# Minibinder variants against glycine--tRNA ligase subunit beta

The target is bacterial glycine--tRNA ligase subunit beta, possibly a single domain of it.

Target sequence: MSAKDFLVELGTEELPPKALNSLGEAFLSGIEKGLKAAGLSYAAARFYAAPRRLAMLVEQLAVQQPDRTVNLDGPPLQAAFDASGNPTQAALGFAKKCGVDLQQIDKSGPKLRFSQTIAG

Starting binder sequence: GEEAEFRLEQRAAEAAAALFQEGLAPLFRENGVSSEFEVRSERKREDGEPYLRVEFFNGGRERARITVRMADSPERRREFYEDRLRPYLQ

A model of the two together, with the target as the first chain:
């Protein structure tokens, strides 16, 4: 597992000076909350503020390889279901090839699709 | 891996953007500026090093920009402190 520093900078022309610290604190809190929710550890996080810029430094963020998604595309929906809405042999064959029931196959796009997560 | 690092950069940028828009929405409304943004995201390179840039537009104008950079060497870490953070430090 590698750990790296991340620098997030925000530039805008419309930061009021009196709000810089409160915006910076909210920005930092939000990023810390998101990192903790993702289960990512880090040594420190802090913000910096200037009239038209906010910056956040996250020190030693543990960068974990994410699971990857492999998409398997099958027949077009037109070929996967007949006029009555029943699955064809093309659809059943695709499900068998993927090792799942047809109900586990994504039918929302133009083709049948099975998405599989492979641990990294 | 590089894909894992890119996804992390995107998550950080999205979280920061959402919270920044939320914190700025009242100010935008007070000044008659929409708080709805068109968002463009692009992986860029600077001196051979990649970074993520996210630009926020409304009314055809760029209103805010987020950049996310990573340091995986002592030289890049020094750059963060000595070059990029210097405007914030007195």
């Amino acid at each position: 597992m590698s750990a790296k520093d991340f620098l997030v900078e925000l530039g805008t022309e419309e930061l009021p000076p009196k709000a810089l610290n409160s915006l910076g604190e909210a920005f930092l809190s939000g990023i810390e909350k998101g990192l903790k929710a993702a289960g990512l550890s880090y040594a420190a996080a802090r913000f910096y503020a200037a009239p038209r810029r906010l910056a956040m430094l996250v020190e030693q963020l543990a960068v974990q390889q994410p699971d990857r998604t492999v998409n398997l595309d099958g027949p077009p929906l037109q070929a996967a279901f007949d006029a009555s809405g029943n699955p064809t042999q093309a659809a059943l064959g695709f499900a068998k090839k993927c090792g799942v029931d047809l109900q586990q196959i994504d039918k929302s796009g133009p083709k049948l699709r099975f998405s599989q997560t492979i641990a990294g | 891996g590089e894909e894992a690092e890119f996804r992390l950069e995107q998550r950080a940028a999205e979280a920061a953007a959402a919270l920044f828009q939320e914190g700025l929405a009242p100010l935008f409304r007070e000044n008659g500026v929409s708080s709805e943004f068109e968002v463009r995201s692009e992986r860029k390179r600077e001196d051979g090093e990649p970074y993520l840039r996210v630009e926020f537009f409304n009314g055809g104008r760029e209103r805010a920009r987020i950049t996310v950079r990573m340091a995986d060497s002592p030289e890049r870490r020094r750059e963060f402190y000595e070059d990029r953070l210097r405007p914030y430090l007195q």

All structures and outcomes here are computed predictions, with nothing measured in the lab.

## 1. A12G+M70L+R77E

The binder's A12G+M70L+R77E variant shows essentially unchanged predicted binding. G12, like the alanine before it, only grazes the target, and L70 takes over methionine's packing against target K4 and F6. E77 gives up arginine's salt bridge to target D5, while binder T67 gains a hydrogen bond to target E9. Losses and gains may offset each other. The starting design remains the template.

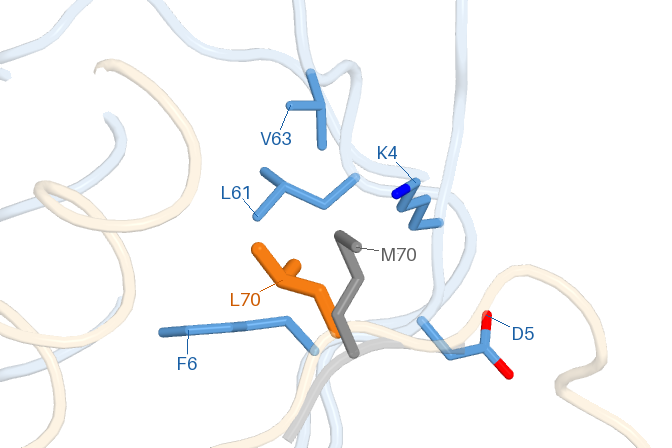
M70L beside target K4, D5, F6, L61 and V63, with the old side chain gray, the new one orange and target residues blue. Only one of the repeated predictions is pictured each time, with dashes for its possible hydrogen bonds; a bond that most other predictions lack is treated as absent in the text.

## 2. A16W

For A16W, predicted binding is steady. Alanine in the binder's first helix rests on target F27, whereas tryptophan reaches target V8 and I31. Binder L8 and L27 lose some packing, so the large ring seems to trade one set of hydrophobic contacts for another. A16 stays.

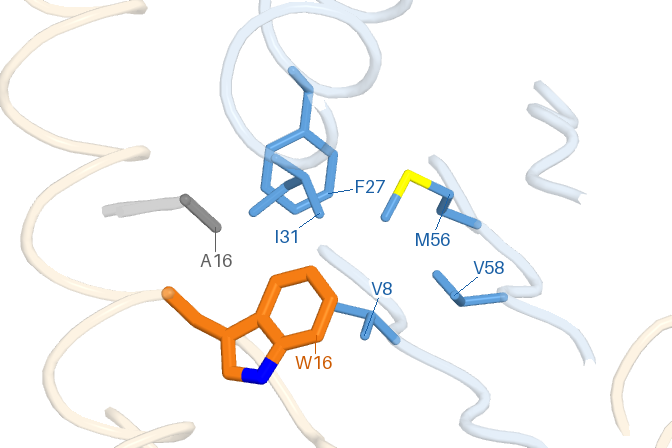
A16W with target V8, F27, I31, M56 and V58.

## 3. E5D

The E5D variant brings no gain and no loss in modelled binding. The shorter acid, near the start of the first helix, keeps the salt bridge to target K4 and packs against that lysine instead of target V63. Either length evidently reaches the positive charge. The template keeps E5.

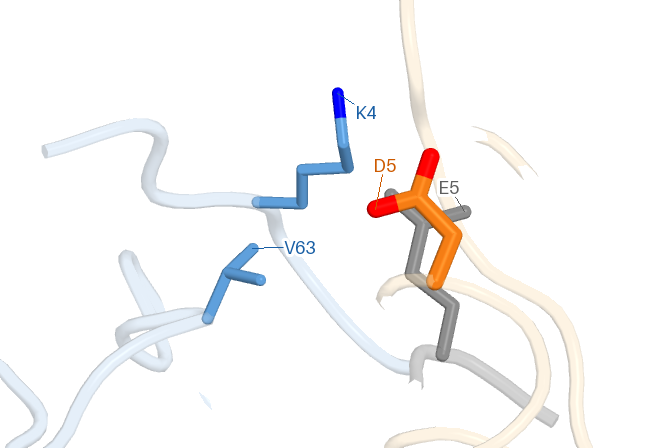
E5D with target K4 and V63.

## 4. F20I

F20I leaves predicted binding about the same. Isoleucine packs against target L10 as phenylalanine does, suggesting that this helix position can manage without a ring. Elsewhere, the salt bridge from binder R69 to target E9 disappears at no apparent cost. The substitution is not kept.

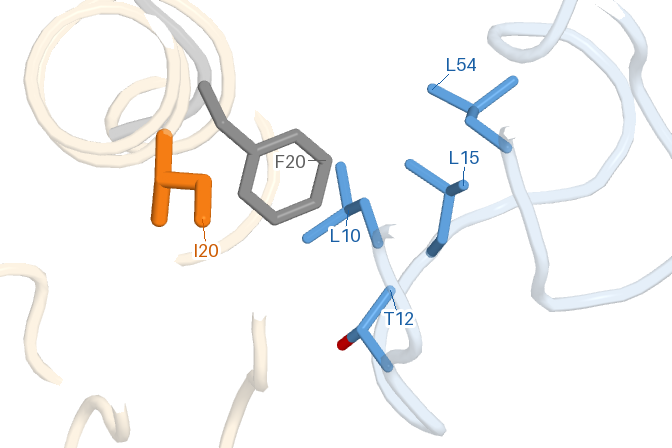
F20I with target L10, T12, L15 and L54.

## 5. A64N

For A64N, predicted binding is far lower. Alanine sits in the binder's third strand, lightly brushing target L10, G11 and T12, right beside the backbone pairing between the two chains. With asparagine, the complex cannot be placed with confidence, so there are no reliable new contacts to examine. A larger, polar side chain may crowd this spot or destabilize the strand. A64 stays.

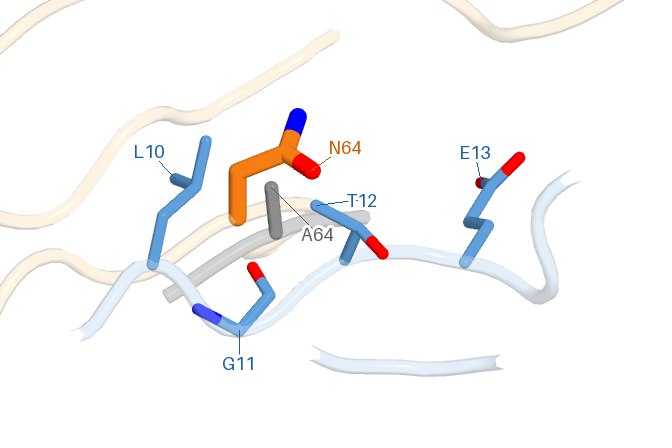
A64N with target L10, G11, T12 and E13.

## 6. L19F

The L19F variant is a keeper, predicted to bind the target better. Leucine in the first helix lies against target G30. Phenylalanine instead settles among target L10, L23, A26, F27 and L54, a hydrophobic pocket between helix and sheet, and filling it probably accounts for the gain. Binder F28 and R63 also shift from target E14 to E13, and R63 loses its hydrogen bond to target T12. This variant becomes the template.

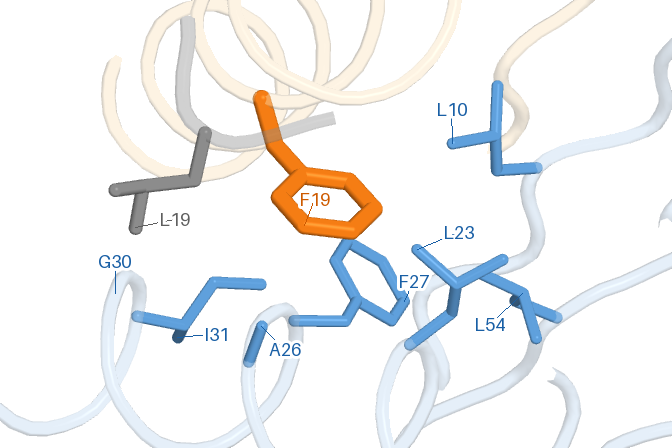
L19F with target L10, L23, A26, F27, G30, I31 and L54.

## 7. P74L

P74L improves predicted binding. Proline, in the loop after the binder's third strand, makes no lasting contact with the target. Leucine packs against target D5, F6, L7 and L57, and a backbone hydrogen bond forms to D5. Unlike proline, leucine has a backbone NH to donate, so it may help through both main chain and side chain. Binder A12 and V68 now also meet target F6, while binder R77 loses its salt bridge to D5. L74 joins the template.

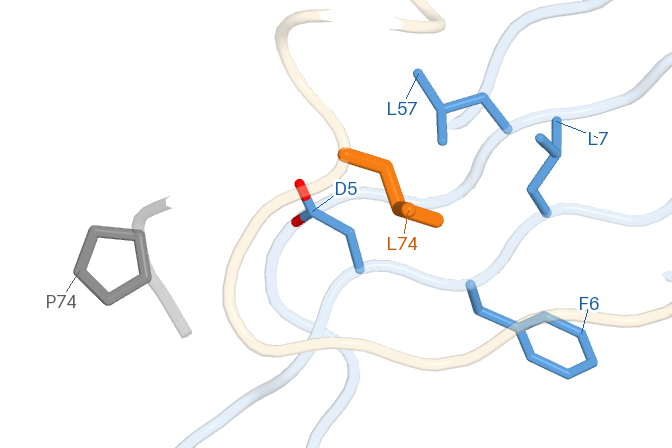
P74L with target D5, F6, L7 and L57, the old binder overlaid on the new pose.

## 8. F28Y+M70L+L85F

For F28Y+M70L+L85F, predicted binding is higher. In the first helix, Y28 gives up phenylalanine's contact with target L15 but adds a hydrogen bond to the backbone of target E13. L70 reproduces methionine's contacts with target K4, F6 and V63. In the second helix, L85 reaches only target Y48, whereas F85 spreads across Y48, A49, A50 and R53.

The new hydroxyl and the broader ring are both plausible contributors, but neither is tested alone. All three substitutions enter the template.

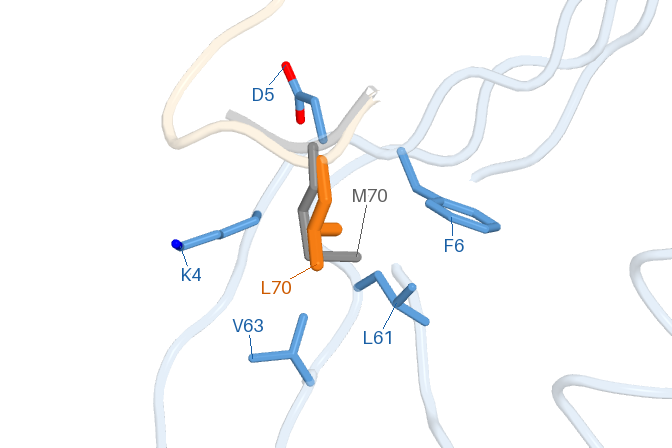
M70L with target K4, D5, F6, L61 and V63.

## 9. E82D

The E82D variant comes out level in modelled binding. Glutamate in the second helix forms a salt bridge with target R46, and both packs against and hydrogen-bonds to target Y48. The shorter aspartate retains only the hydrogen bond, which suggests that the salt bridge adds little. E82 stays.

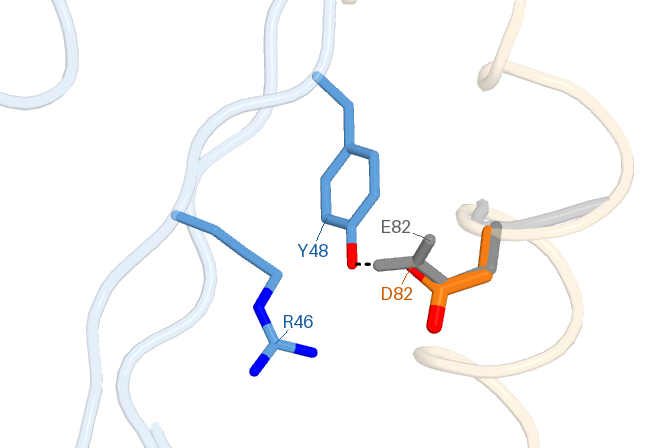
E82D with target R46 and Y48.

## 10. F19L

Reverting with F19L sharply reduces predicted binding. Leucine holds on to target F27 but loses the ring's contacts with target L10, L23, A26 and L54. Together with variant 6, this isolates position 19: hydrophobic character alone seems insufficient, and the pocket appears to need phenylalanine's size and shape. The template keeps F19.

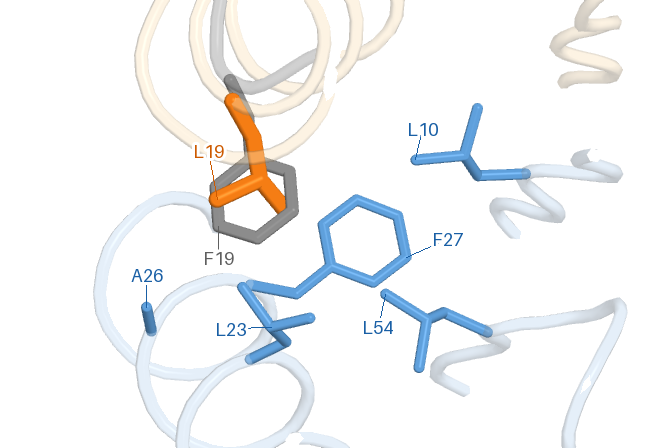
F19L with target L10, L23, A26, F27 and L54.

## 11. T67V+E82D+R86I

For T67V+E82D+R86I, predicted binding holds steady. V67 lacks threonine's hydroxyl and loses that hydrogen bond to target E9, but the backbone pairing with E9 survives. D82 again keeps only its hydrogen bond to target Y48, and position 86 has no stable target contact as either residue. Binder R69 also loses its salt bridge to E9, so the side-chain bonds to this glutamate look dispensable. The template is unchanged.

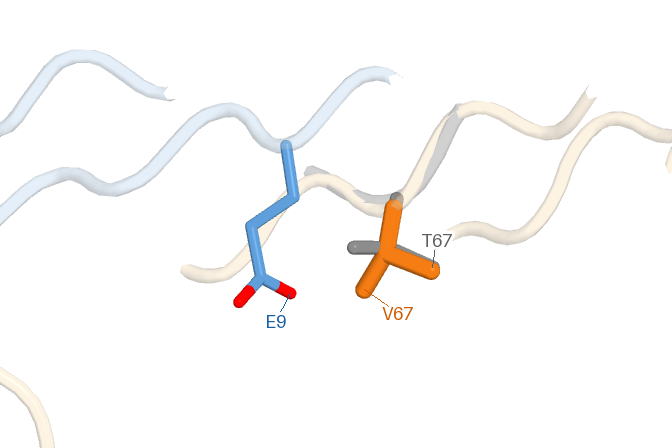
T67V with target E9.

## 12. L24V+T67V+R86I

The L24V+T67V+R86I variant makes no real difference to predicted binding. Leucine in the first helix packs against target L15 and L23, while the shorter valine only skims target T12 and L15. V67 preserves the backbone pairing, and I86 makes no lasting contact. Binder F20 and I66 lose some packing too, and the contacts do not explain why these losses cost so little. None of the three is carried forward.

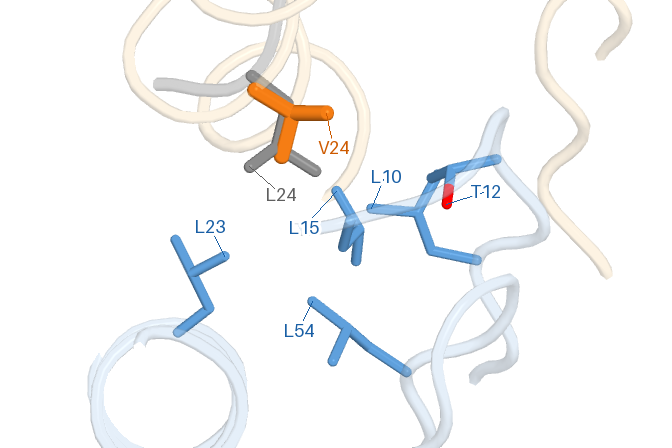
L24V with target L10, T12, L15, L23 and L54.

## 13. L8I+L74F+R77E

L8I+L74F+R77E shows roughly unchanged predicted binding. I8 keeps leucine's contacts with target F6 and L40 and adds V63. F74 matches leucine's packing and the backbone hydrogen bond to target D5, consistent with a site that accepts either hydrophobic shape. Position 77 lies against target L7 with either charge. Binder R78 no longer sits near the like-charged target R46, without any net benefit. The template stands.

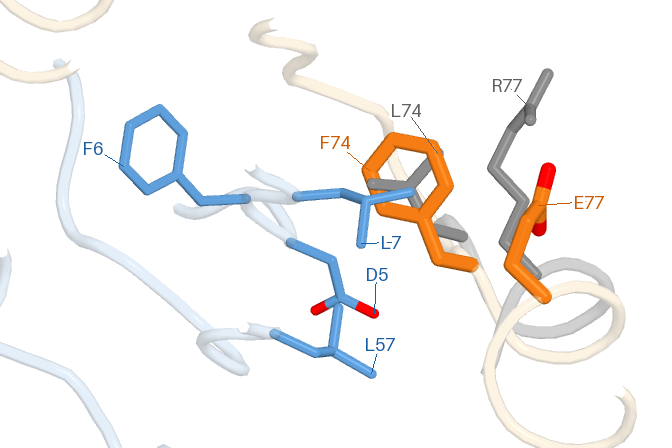
L74F and R77E with target D5, F6, L7 and L57.

## 14. D83R

For D83R, modelled binding is steady. Neither aspartate nor arginine at this position in the second helix makes sustained contact with the target, which likely explains why reversing the charge matters so little. D83 stays.

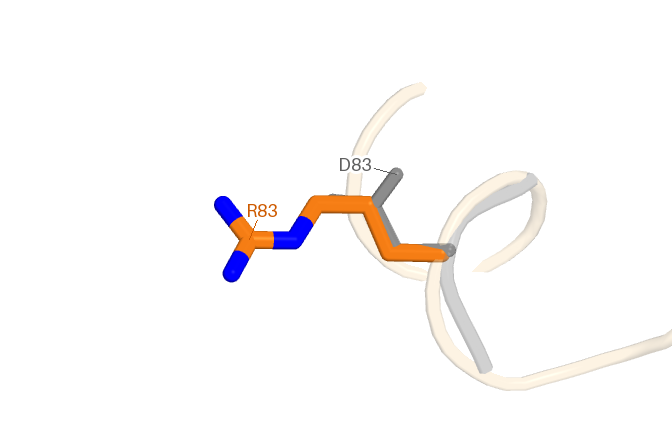
D83R, with no target residue near enough to draw.

## 15. A16V+Y28K+Y88F

The A16V+Y28K+Y88F variant is dropped, with much weaker predicted binding. V16 keeps the contact with target F27 and adds I31. K28 loses both the packing and the hydrogen bond that tyrosine makes at target E13. F88 leaves tyrosine's place on target A49, A50 and P51 for target F47, where it packs and forms a backbone hydrogen bond. Binder F20, L27 and Y81 also lose contacts.

Disturbing both helices at once may loosen the fit, but the drop cannot be assigned to any single substitution.

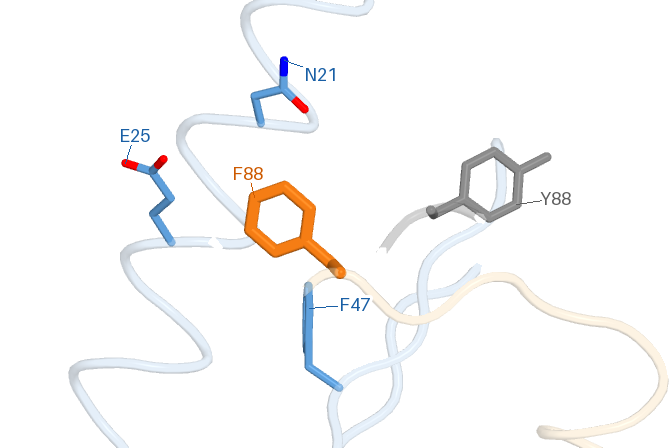
Y88F with target N21, E25 and F47, the old binder overlaid on the new pose.

## 16. D72E

D72E leaves predicted binding where it is. This loop residue only grazes target K4 and D5, and the longer acid does the same, forming no salt bridge with the lysine. The template keeps D72.

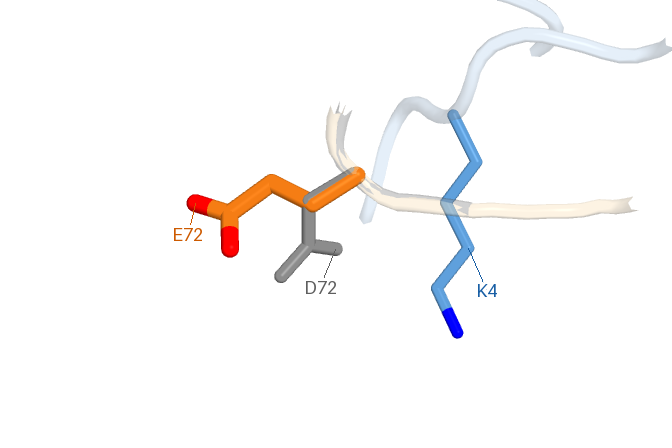
D72E with target K4.

## 17. R65A

For R65A, predicted binding is about the same. This strand residue pairs with target G11 backbone to backbone, which alanine does as well, so the arginine side chain appears unnecessary. Binder R86 replaces R78 as the positive charge near target R46, leaving a similar unfavorable pairing. The substitution is not adopted.

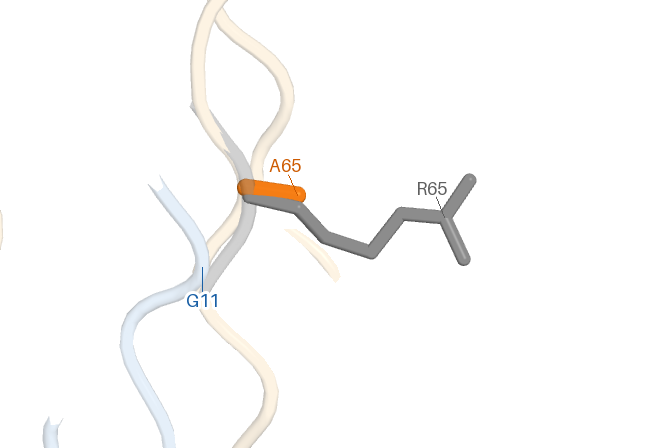
R65A with target G11.

## The best design

The best design is the template from variant 8. It carries L19F, F28Y, M70L, P74L and L85F, has a confidently modelled interface, and is predicted to bind far better than the starting design.

Final binder sequence: GEEAEFRLEQRAAEAAAAFFQEGLAPLYRENGVSSEFEVRSERKREDGEPYLRVEFFNGGRERARITVRLADSLERRREFYEDRFRPYLQ

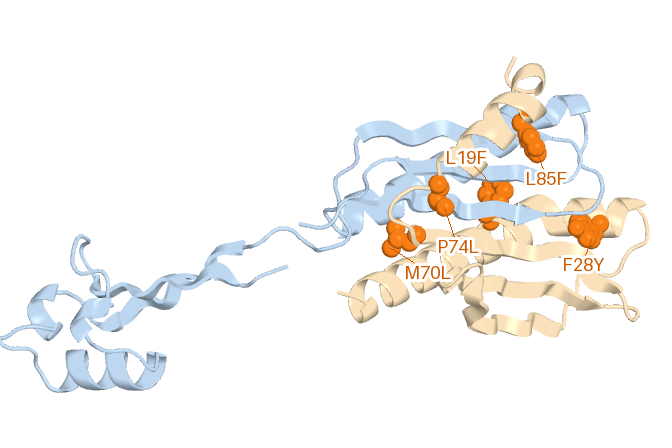
The whole final complex, with the target pale blue, the binder pale orange and side chains that differ from the start as orange spheres.

## What this target wants from a binder

The predictions favor a strand that pairs with the target's sheet, flanked by helices that cover its hydrophobic surfaces. Binder positions 65, 67, 69 and 71 make backbone bonds to target G11, E9, L7 and D5, and the side chains at 65 and 67 can vary. Beside them, position 64 does well as alanine, and asparagine should be avoided.

The clearest side-chain preferences are phenylalanine at binder position 19, filling the pocket of target L10, L23, A26, F27 and L54, and a hydrophobic residue at 74, against target L7 and L57. Leucine at 19 and proline at 74 both give weaker predicted binding.

Binder Y28 at target E13 and binder F85 over target Y48 to A50 are favored as part of a group with L70. Binder Y81 and Y88 add aromatic packing on the same face as F85. Replacing Y28 and Y88 together with A16V is strongly disfavored, though the individual roles are unresolved.

Binder positions 8, 16, 20, 24 and 70 tolerate other hydrophobic residues, and the charge or length changes tried at 5, 72, 77, 82, 83 and 86 matter little. Overall, the predictions favor well-fitted hydrophobic packing around an intact strand pairing over adjustments to surface charge.